Mutations in a nanobody designed against a PemK/MazF family toxin

The starting design was a nanobody (VHH) modelled with its CDR3 loop along a strand of the target, a type II toxin-antitoxin system PemK/MazF family toxin from Actinomycetes. All structures and binding changes came from computational prediction of each variant's interface, not from measurement.

Target sequence: MTASEAAPAPWEIWHARFNFDDRGYKFRPVLVLACSQDGLLAAMITSASNKLSLPLDTPLEDWRAAGLTKASLVRVGRIALLPPTYLDTAGRIGRLSPHDAHRVSQTLAALPR

Starting design: QVQLVETGGGLVQPGGSLRLSCTASGFTFSDSWMYWVRQAPGKGLEWLSGISGDGSTTSYARSVKGRFTISRDNAKNTLYLQMNSLQPDDTAVYFCVKASKIYSEIRFLNYWGQGTQVTVSS

Backbone model:
Amino acid sequence: MTASEAAPAPWEIWHARFNFDDRGYKFRPVLVLACSQDGLLAAMITSASNKLSLPLDTPLEDWRAAGLTKASLVRVGRIALLPPTYLDTAGRIGRLSPHDAHRVSQTLAALPR
Amino acid sequence: QVQLVETGGGLVQPGGSLRLSCTASGFTFSDSWMYWVRQAPGKGLEWLSGISGDGSTTSYARSVKGRFTISRDNAKNTLYLQMNSLQPDDTAVYFCVKASKIYSEIRFLNYWGQGTQVTVSS
Repeated sequence: MTASEAAPAPWEIWHARFNFDDRGYKFRPVLVLACSQDGLLAAMITSASNKLSLPLDTPLEDWRAAGLTKASLVRVGRIALLPPTYLDTAGRIGRLSPHDAHRVSQTLAALPR
Repeated sequence: QVQLVETGGGLVQPGGSLRLSCTASGFTFSDSWMYWVRQAPGKGLEWLSGISGDGSTTSYARSVKGRFTISRDNAKNTLYLQMNSLQPDDTAVYFCVKASKIYSEIRFLNYWGQGTQVTVSS
């Protein structure tokens, strides 16, 4: 009945189903940037200790409060348009703090480069 | 370097029309999926429409289907959004977005313009 139980919202973190290799799929955390009945814009989240660093990576300062289990970053250079069905039925991991949402917003403003 | 510059925003009365343009440079425009995304005040982003590199495939969010038309002119490296029957809820900053080709079902939206403001108010 309530939209909040079924619908992702901006700044929330969800498990999403990704198929990056031929053997199947993996669930990865994503940051919801936009949602609608027709599609979802999401940014990839990965470990802050990831050996690959990209120019638009935004480390999360309040990752624990956001529901993540390890130091993590938002990979703003990896925004994807996803069908809403890619989100895991197990649901929402958490939500960015206002501080981290602001930091991600600043990185989004730099995207045109 | 990739550059996307939106123009054509402004103030318009409810029921009116506007045409947004996005001039692209720094990449092969005709090879790229392009998108329009908007952000209303105090709200998150909203995907609106996309168009394939050659223009043969278009898609629209349900909220704008029938009112907005995406198009491109590959000779001018320009993406367009024709917006009709505008209402106050369409007030937002409108962004031109270039996608990269990575996976068949997933489009990564790597480059965004600075946006153009559209205000619908009587």

Residues were numbered sequentially along each chain. In CDR3, Arg107 and Leu109 formed backbone hydrogen bonds with target Leu81 and Ile79, and Phe108 lay against target Ala80. Ile106 met target Phe18, Leu82 and Tyr86, and Glu105 hydrogen-bonded to that tyrosine. Outside CDR3, binder Tyr35, Val37 and Trp47 together covered target Leu41 and Leu81, while Arg62 reached target Gln37 and Trp112 touched target Leu111.

Variant 1. Binder leucine 109 was mutated to phenylalanine and tyrosine 111 to histidine. The leucine side chain had touched target Leu41, and the tyrosine had no consistent partner. The pair was predicted to be neutral and was not kept. Phe109 retained the leucine's interactions and added packing against target Ile79 and Leu81, with no net benefit alongside His111, which stayed out of contact.

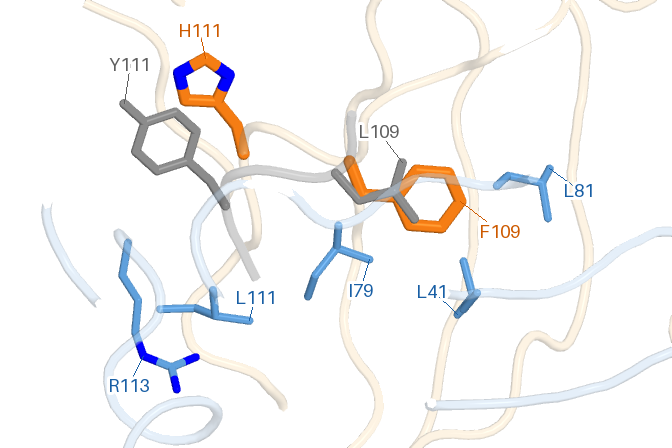
Leucine 109 to phenylalanine and tyrosine 111 to histidine, with old side chains gray, new ones orange, and target Leu41, Ile79, Leu81, Leu111 and Arg113 blue. Here and below, any dashes link polar atoms that lie close in one sampled model; some don't hold up in repeat predictions, and the text doesn't count them.

Variant 2. Serine 104, a CDR3 residue without a lasting target contact, was changed to glycine. This gave a better predicted binder, which became the running best. Glycine gained no contact, and binder Val37 lost touch with target Leu41, so the contacts did not explain the result. Glycine permits unusual backbone angles and may have eased the loop's fit.

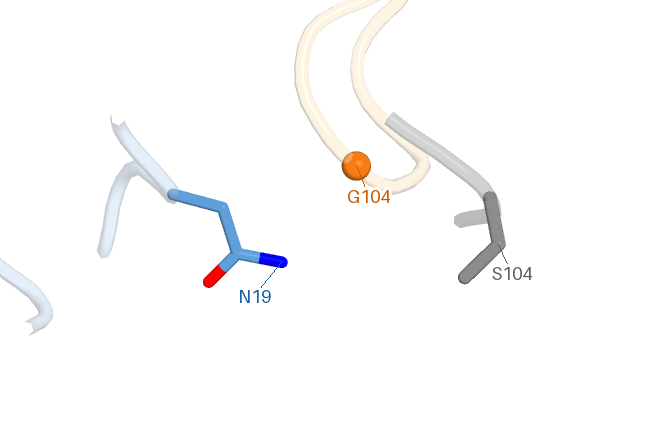
Serine 104 to glycine near target Asn19, with the old binder superposed on the new pose.

Variant 3. Tyrosine 103, which in the running best rested on target Asp21, was mutated to phenylalanine. Predicted binding was essentially unchanged, and tyrosine stayed. The new ring lay along target loop residues Asn19, Phe20 and Asp21, suggesting that the hydroxyl was dispensable.

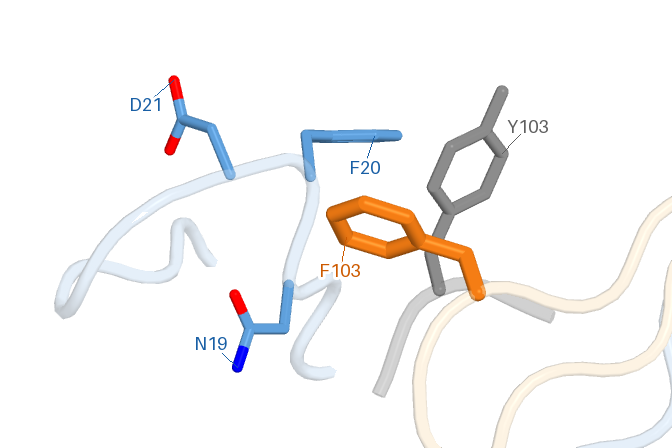
Tyrosine 103 to phenylalanine beside target Asn19, Phe20 and Asp21.

Variant 4. Serine 59 to lysine, in CDR2, was combined with leucine 109 to tryptophan. The serine had touched target Asp38, and the leucine backbone had paired with target Ile79. The variant was a far poorer predicted binder and was dropped. It could not be placed reliably on the target. Tryptophan may have crowded the paired strands, although its effect was not separated from the lysine's.

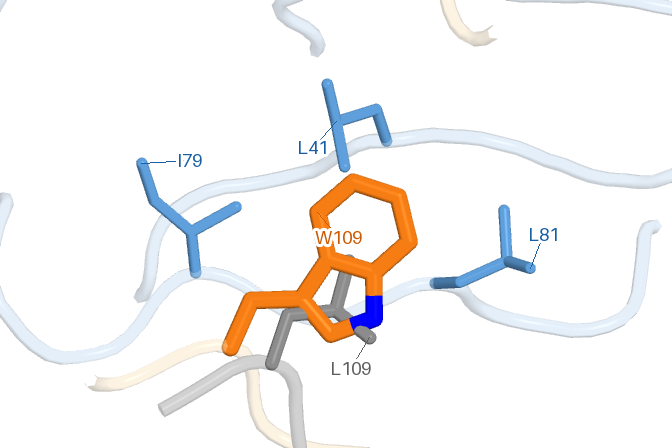
Leucine 109 to tryptophan with target Leu41, Ile79 and Leu81.

Variant 5. Serine 59, next to target Asp38, was mutated to asparagine. The change was predicted to be neutral and was not adopted. Asn59 had no steady partner, implying that the serine's contact contributed little.

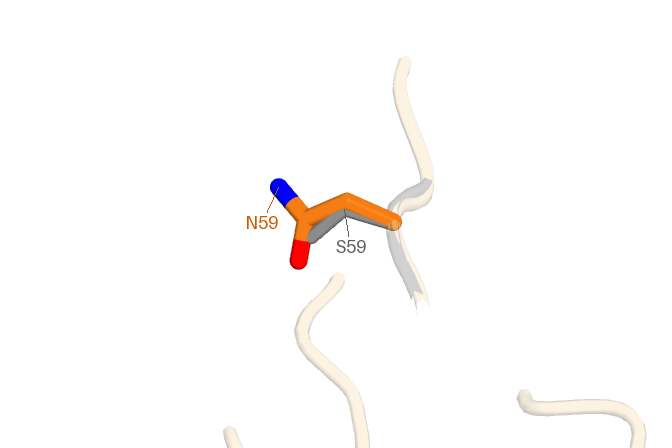
Serine 59 to asparagine, with the old binder superposed on the new pose.

Variant 6. Glycine 104, which made no regular target contact, was changed to asparagine. This was predicted to be deleterious, so glycine remained. No dependable binding arrangement emerged. As with serine, a side chain here may have restricted the loop's shape.

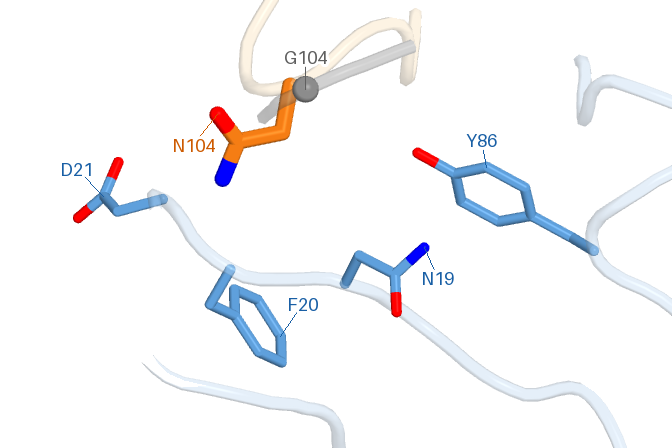
Glycine 104 to asparagine near target Asn19, Phe20, Asp21 and Tyr86.

Variant 7. Tyrosine 103 to phenylalanine was paired with glycine 104 to serine. Only the tyrosine had consistently touched the target, at Asp21. A poorer predicted binder resulted and was set aside. Its position on the target was uncertain. Because Phe103 alone had been neutral, losing glycine was the likelier cause.

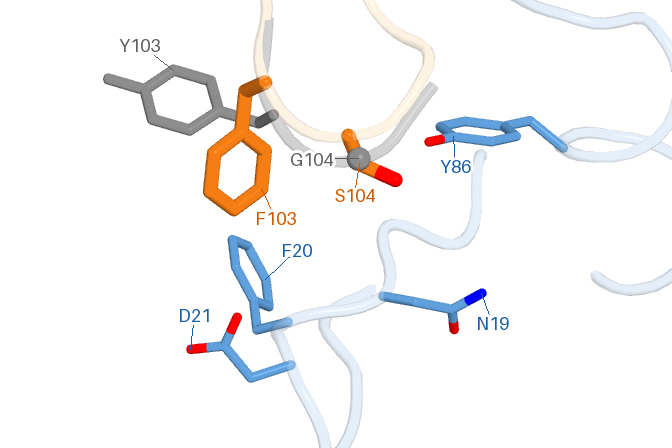
Tyrosine 103 to phenylalanine and glycine 104 to serine with target Asn19, Phe20, Asp21 and Tyr86.

Variant 8. Glutamate 105, which lay against target Pro83 in the running best, was shortened to aspartate. The predicted effect was neutral, and glutamate was retained. Asp105 still reached Pro83, so the extra methylene appeared unnecessary.

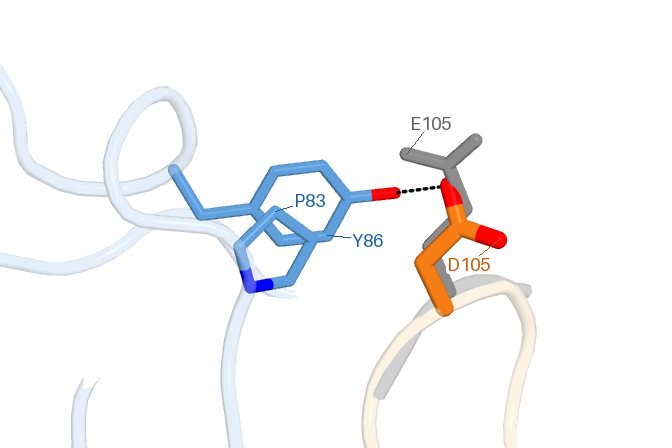
Glutamate 105 to aspartate beside target Pro83 and Tyr86.

Variant 9. Glutamate 105 was mutated to tryptophan and phenylalanine 108 to valine, replacing residues that touched target Pro83 and Ala80, respectively. Together they were predicted to be strongly deleterious and were rejected. The complex could not be modelled with confidence. Added bulk at 105, loss of the aromatic ring at 108, or both could have been responsible.

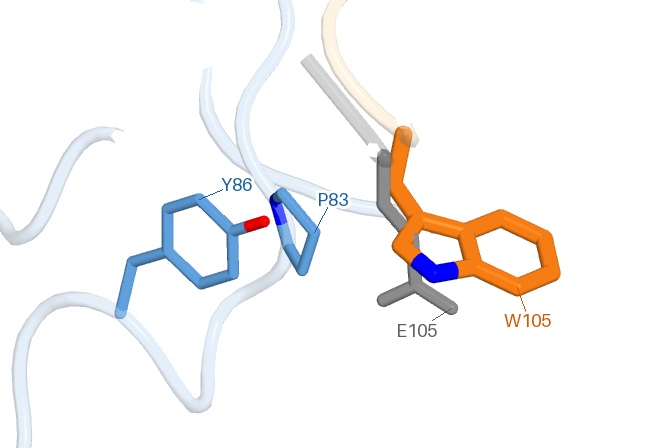
Glutamate 105 to tryptophan beside target Pro83 and Tyr86.

Variant 10. Glutamate 105 to arginine reversed the charge beside target Pro83. The variant was a comparable predicted binder, leaving the running best in place. Arg105 also leaned on Pro83, suggesting a contact indifferent to charge.

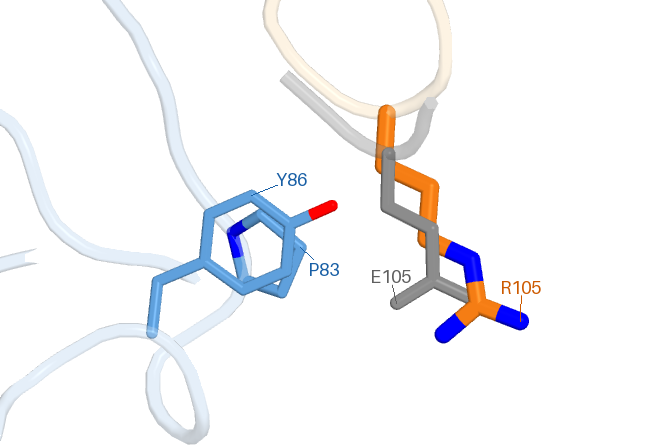
Glutamate 105 to arginine beside target Pro83 and Tyr86.

Variant 11. Glutamate 105 to asparagine put an uncharged amide at the same Pro83 contact. It too was predicted to be neutral and was not kept. Asn105 instead hydrogen-bonded to target Tyr86, while binder Tyr103 lost contact with target Asp21. These changes may have offset one another.

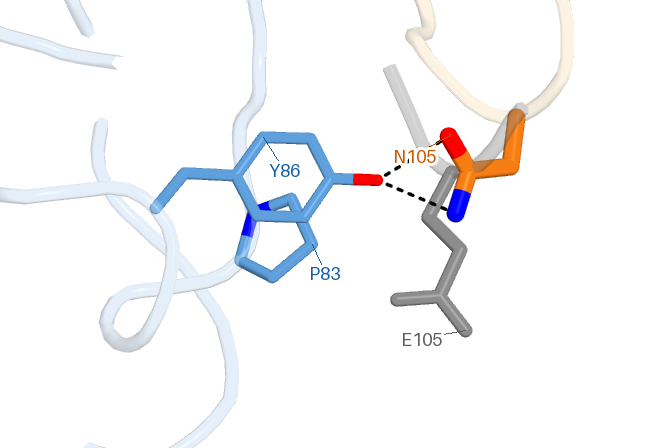
Glutamate 105 to asparagine beside target Pro83 and Tyr86.

Variant 12. Serine 59 was mutated to methionine and asparagine 110, in CDR3, to aspartate. The serine had touched target Asp38, whereas the asparagine had no stable partner. The combination was predicted to be beneficial and became the running best. Asp110 formed a salt bridge with target Arg78, which binder Phe108 now also touched, and Met59 made no persistent contact. Charge pairing was the more plausible source of the gain, though neither mutation was tested alone.

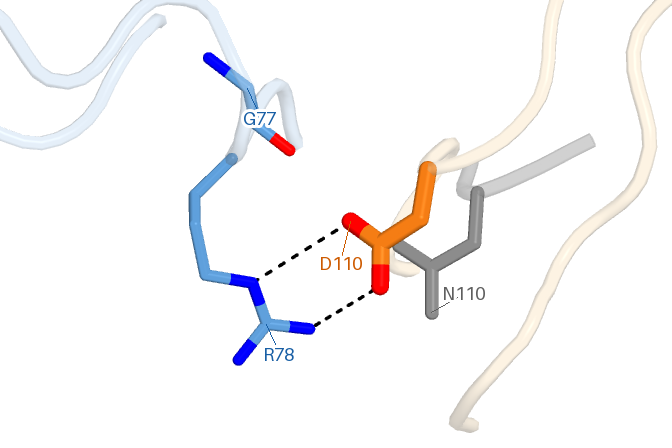
Asparagine 110 to aspartate near target Gly77 and Arg78.

Variant 13. Arginine 107 to tyrosine was combined with phenylalanine 108 to isoleucine. The arginine had both packed and backbone-paired with target Leu81, and the phenylalanine had touched target Phe18, Arg78 and Ala80. This much poorer predicted binder was discarded. Tyr107 kept only the backbone bond, Ile108 did not reach Phe18, and binder Trp112 lost contact with target Ile79. Reduced packing around the strand probably mattered, but the loss could not be assigned to either mutation.

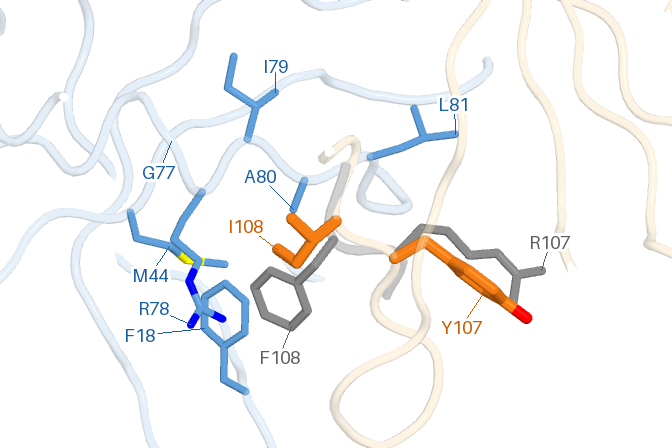
Arginine 107 to tyrosine and phenylalanine 108 to isoleucine with target Phe18, Arg78, Ile79, Ala80 and Leu81.

Variant 14. Leucine 109, now touching target Leu81 and still backbone-paired with Ile79, was mutated to phenylalanine on its own. In this background the mutation was predicted to be deleterious, and leucine stayed. Phe109 kept both interactions and added target Leu41, so no lost contact accounted for the decline. The rigid ring may have fitted less comfortably here than in variant 1.

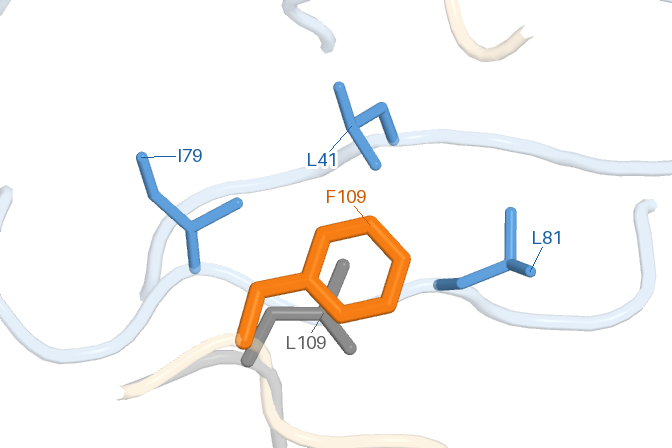
Leucine 109 to phenylalanine with target Leu41, Ile79 and Leu81.

Variant 15. Isoleucine 106, set among target Phe18, Leu82 and Tyr86, was changed to threonine. The variant was a better predicted binder and took over as the running best. Thr106 kept Phe18 and Leu82, gave up Tyr86, and hydrogen-bonded to both the backbone and side chain of target Asn19. Binder Tyr103 and Glu105 gained contacts with target Asn19 and Tyr86, respectively, while Phe108 left target Ala80. Threonine, branched like isoleucine, probably preserved enough packing while its hydroxyl engaged the polar loop.

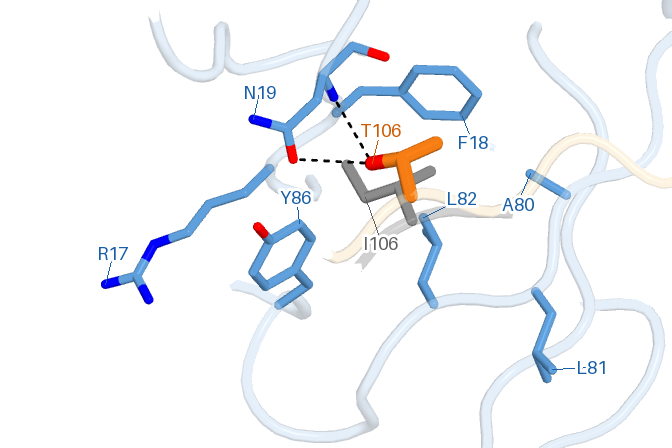
Isoleucine 106 to threonine among target Phe18, Asn19, Leu82 and Tyr86.

Variant 16. Leucine 109, still engaging target Ile79 and Leu81, was mutated to tyrosine. The predicted effect was strongly deleterious, and the mutation was not kept. Tyr109 held those interactions and added target Leu41, but binder Tyr35 and Trp47 both lost target Leu81, and Trp47 also lost target Asp38. New contacts from binder Leu45 to target Leu108 and from binder Phe108 to target Ala80 evidently did not compensate. The larger side chain may have displaced the nanobody's body.

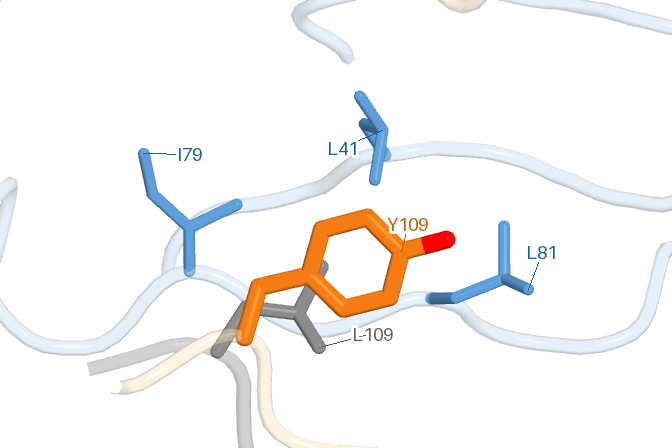
Leucine 109 to tyrosine with target Leu41, Ile79 and Leu81.

The best design overall was variant 15, carrying Met59, Gly104, Thr106 and Asp110. It was a far better predicted binder than the starting design, with a confidently modelled interface.

Final design: QVQLVETGGGLVQPGGSLRLSCTASGFTFSDSWMYWVRQAPGKGLEWLSGISGDGSTTMYARSVKGRFTISRDNAKNTLYLQMNSLQPDDTAVYFCVKASKIYGETRFLDYWGQGTQVTVSS

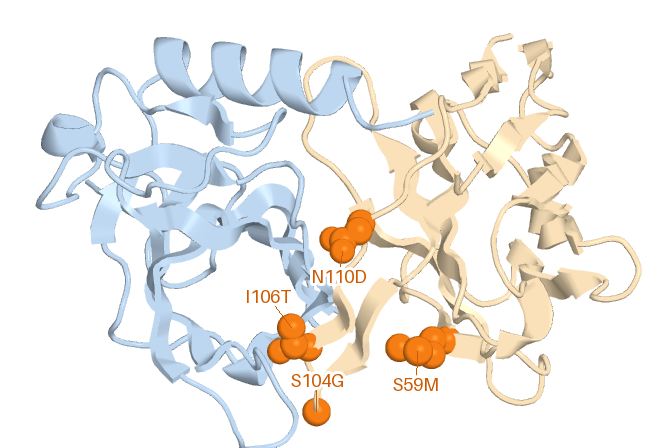
The final complex, with the target pale blue, the binder pale orange, and side chains that differ from the start as orange spheres.

The predictions favored a CDR3 whose backbone at 107 and 109 paired with target Leu81 and Ile79, supported by binder Tyr35 and Trp47 on target Leu81, Arg62 on target Gln37 and Asp38, and Trp112 on target Ile79 and Leu111. Within the loop, they favored an aromatic ring at 103, glycine at 104, threonine at 106 to bond with target Asn19 and, probably, an acid at 110 facing target Arg78. Binder position 105 accepted acidic, basic and amide side chains, and 59 needed no direct contact. The predictions argued against replacing Gly104, against paired changes that removed Phe108, and against aromatic residues in place of Leu109, which were at best neutral even when they touched more of the target.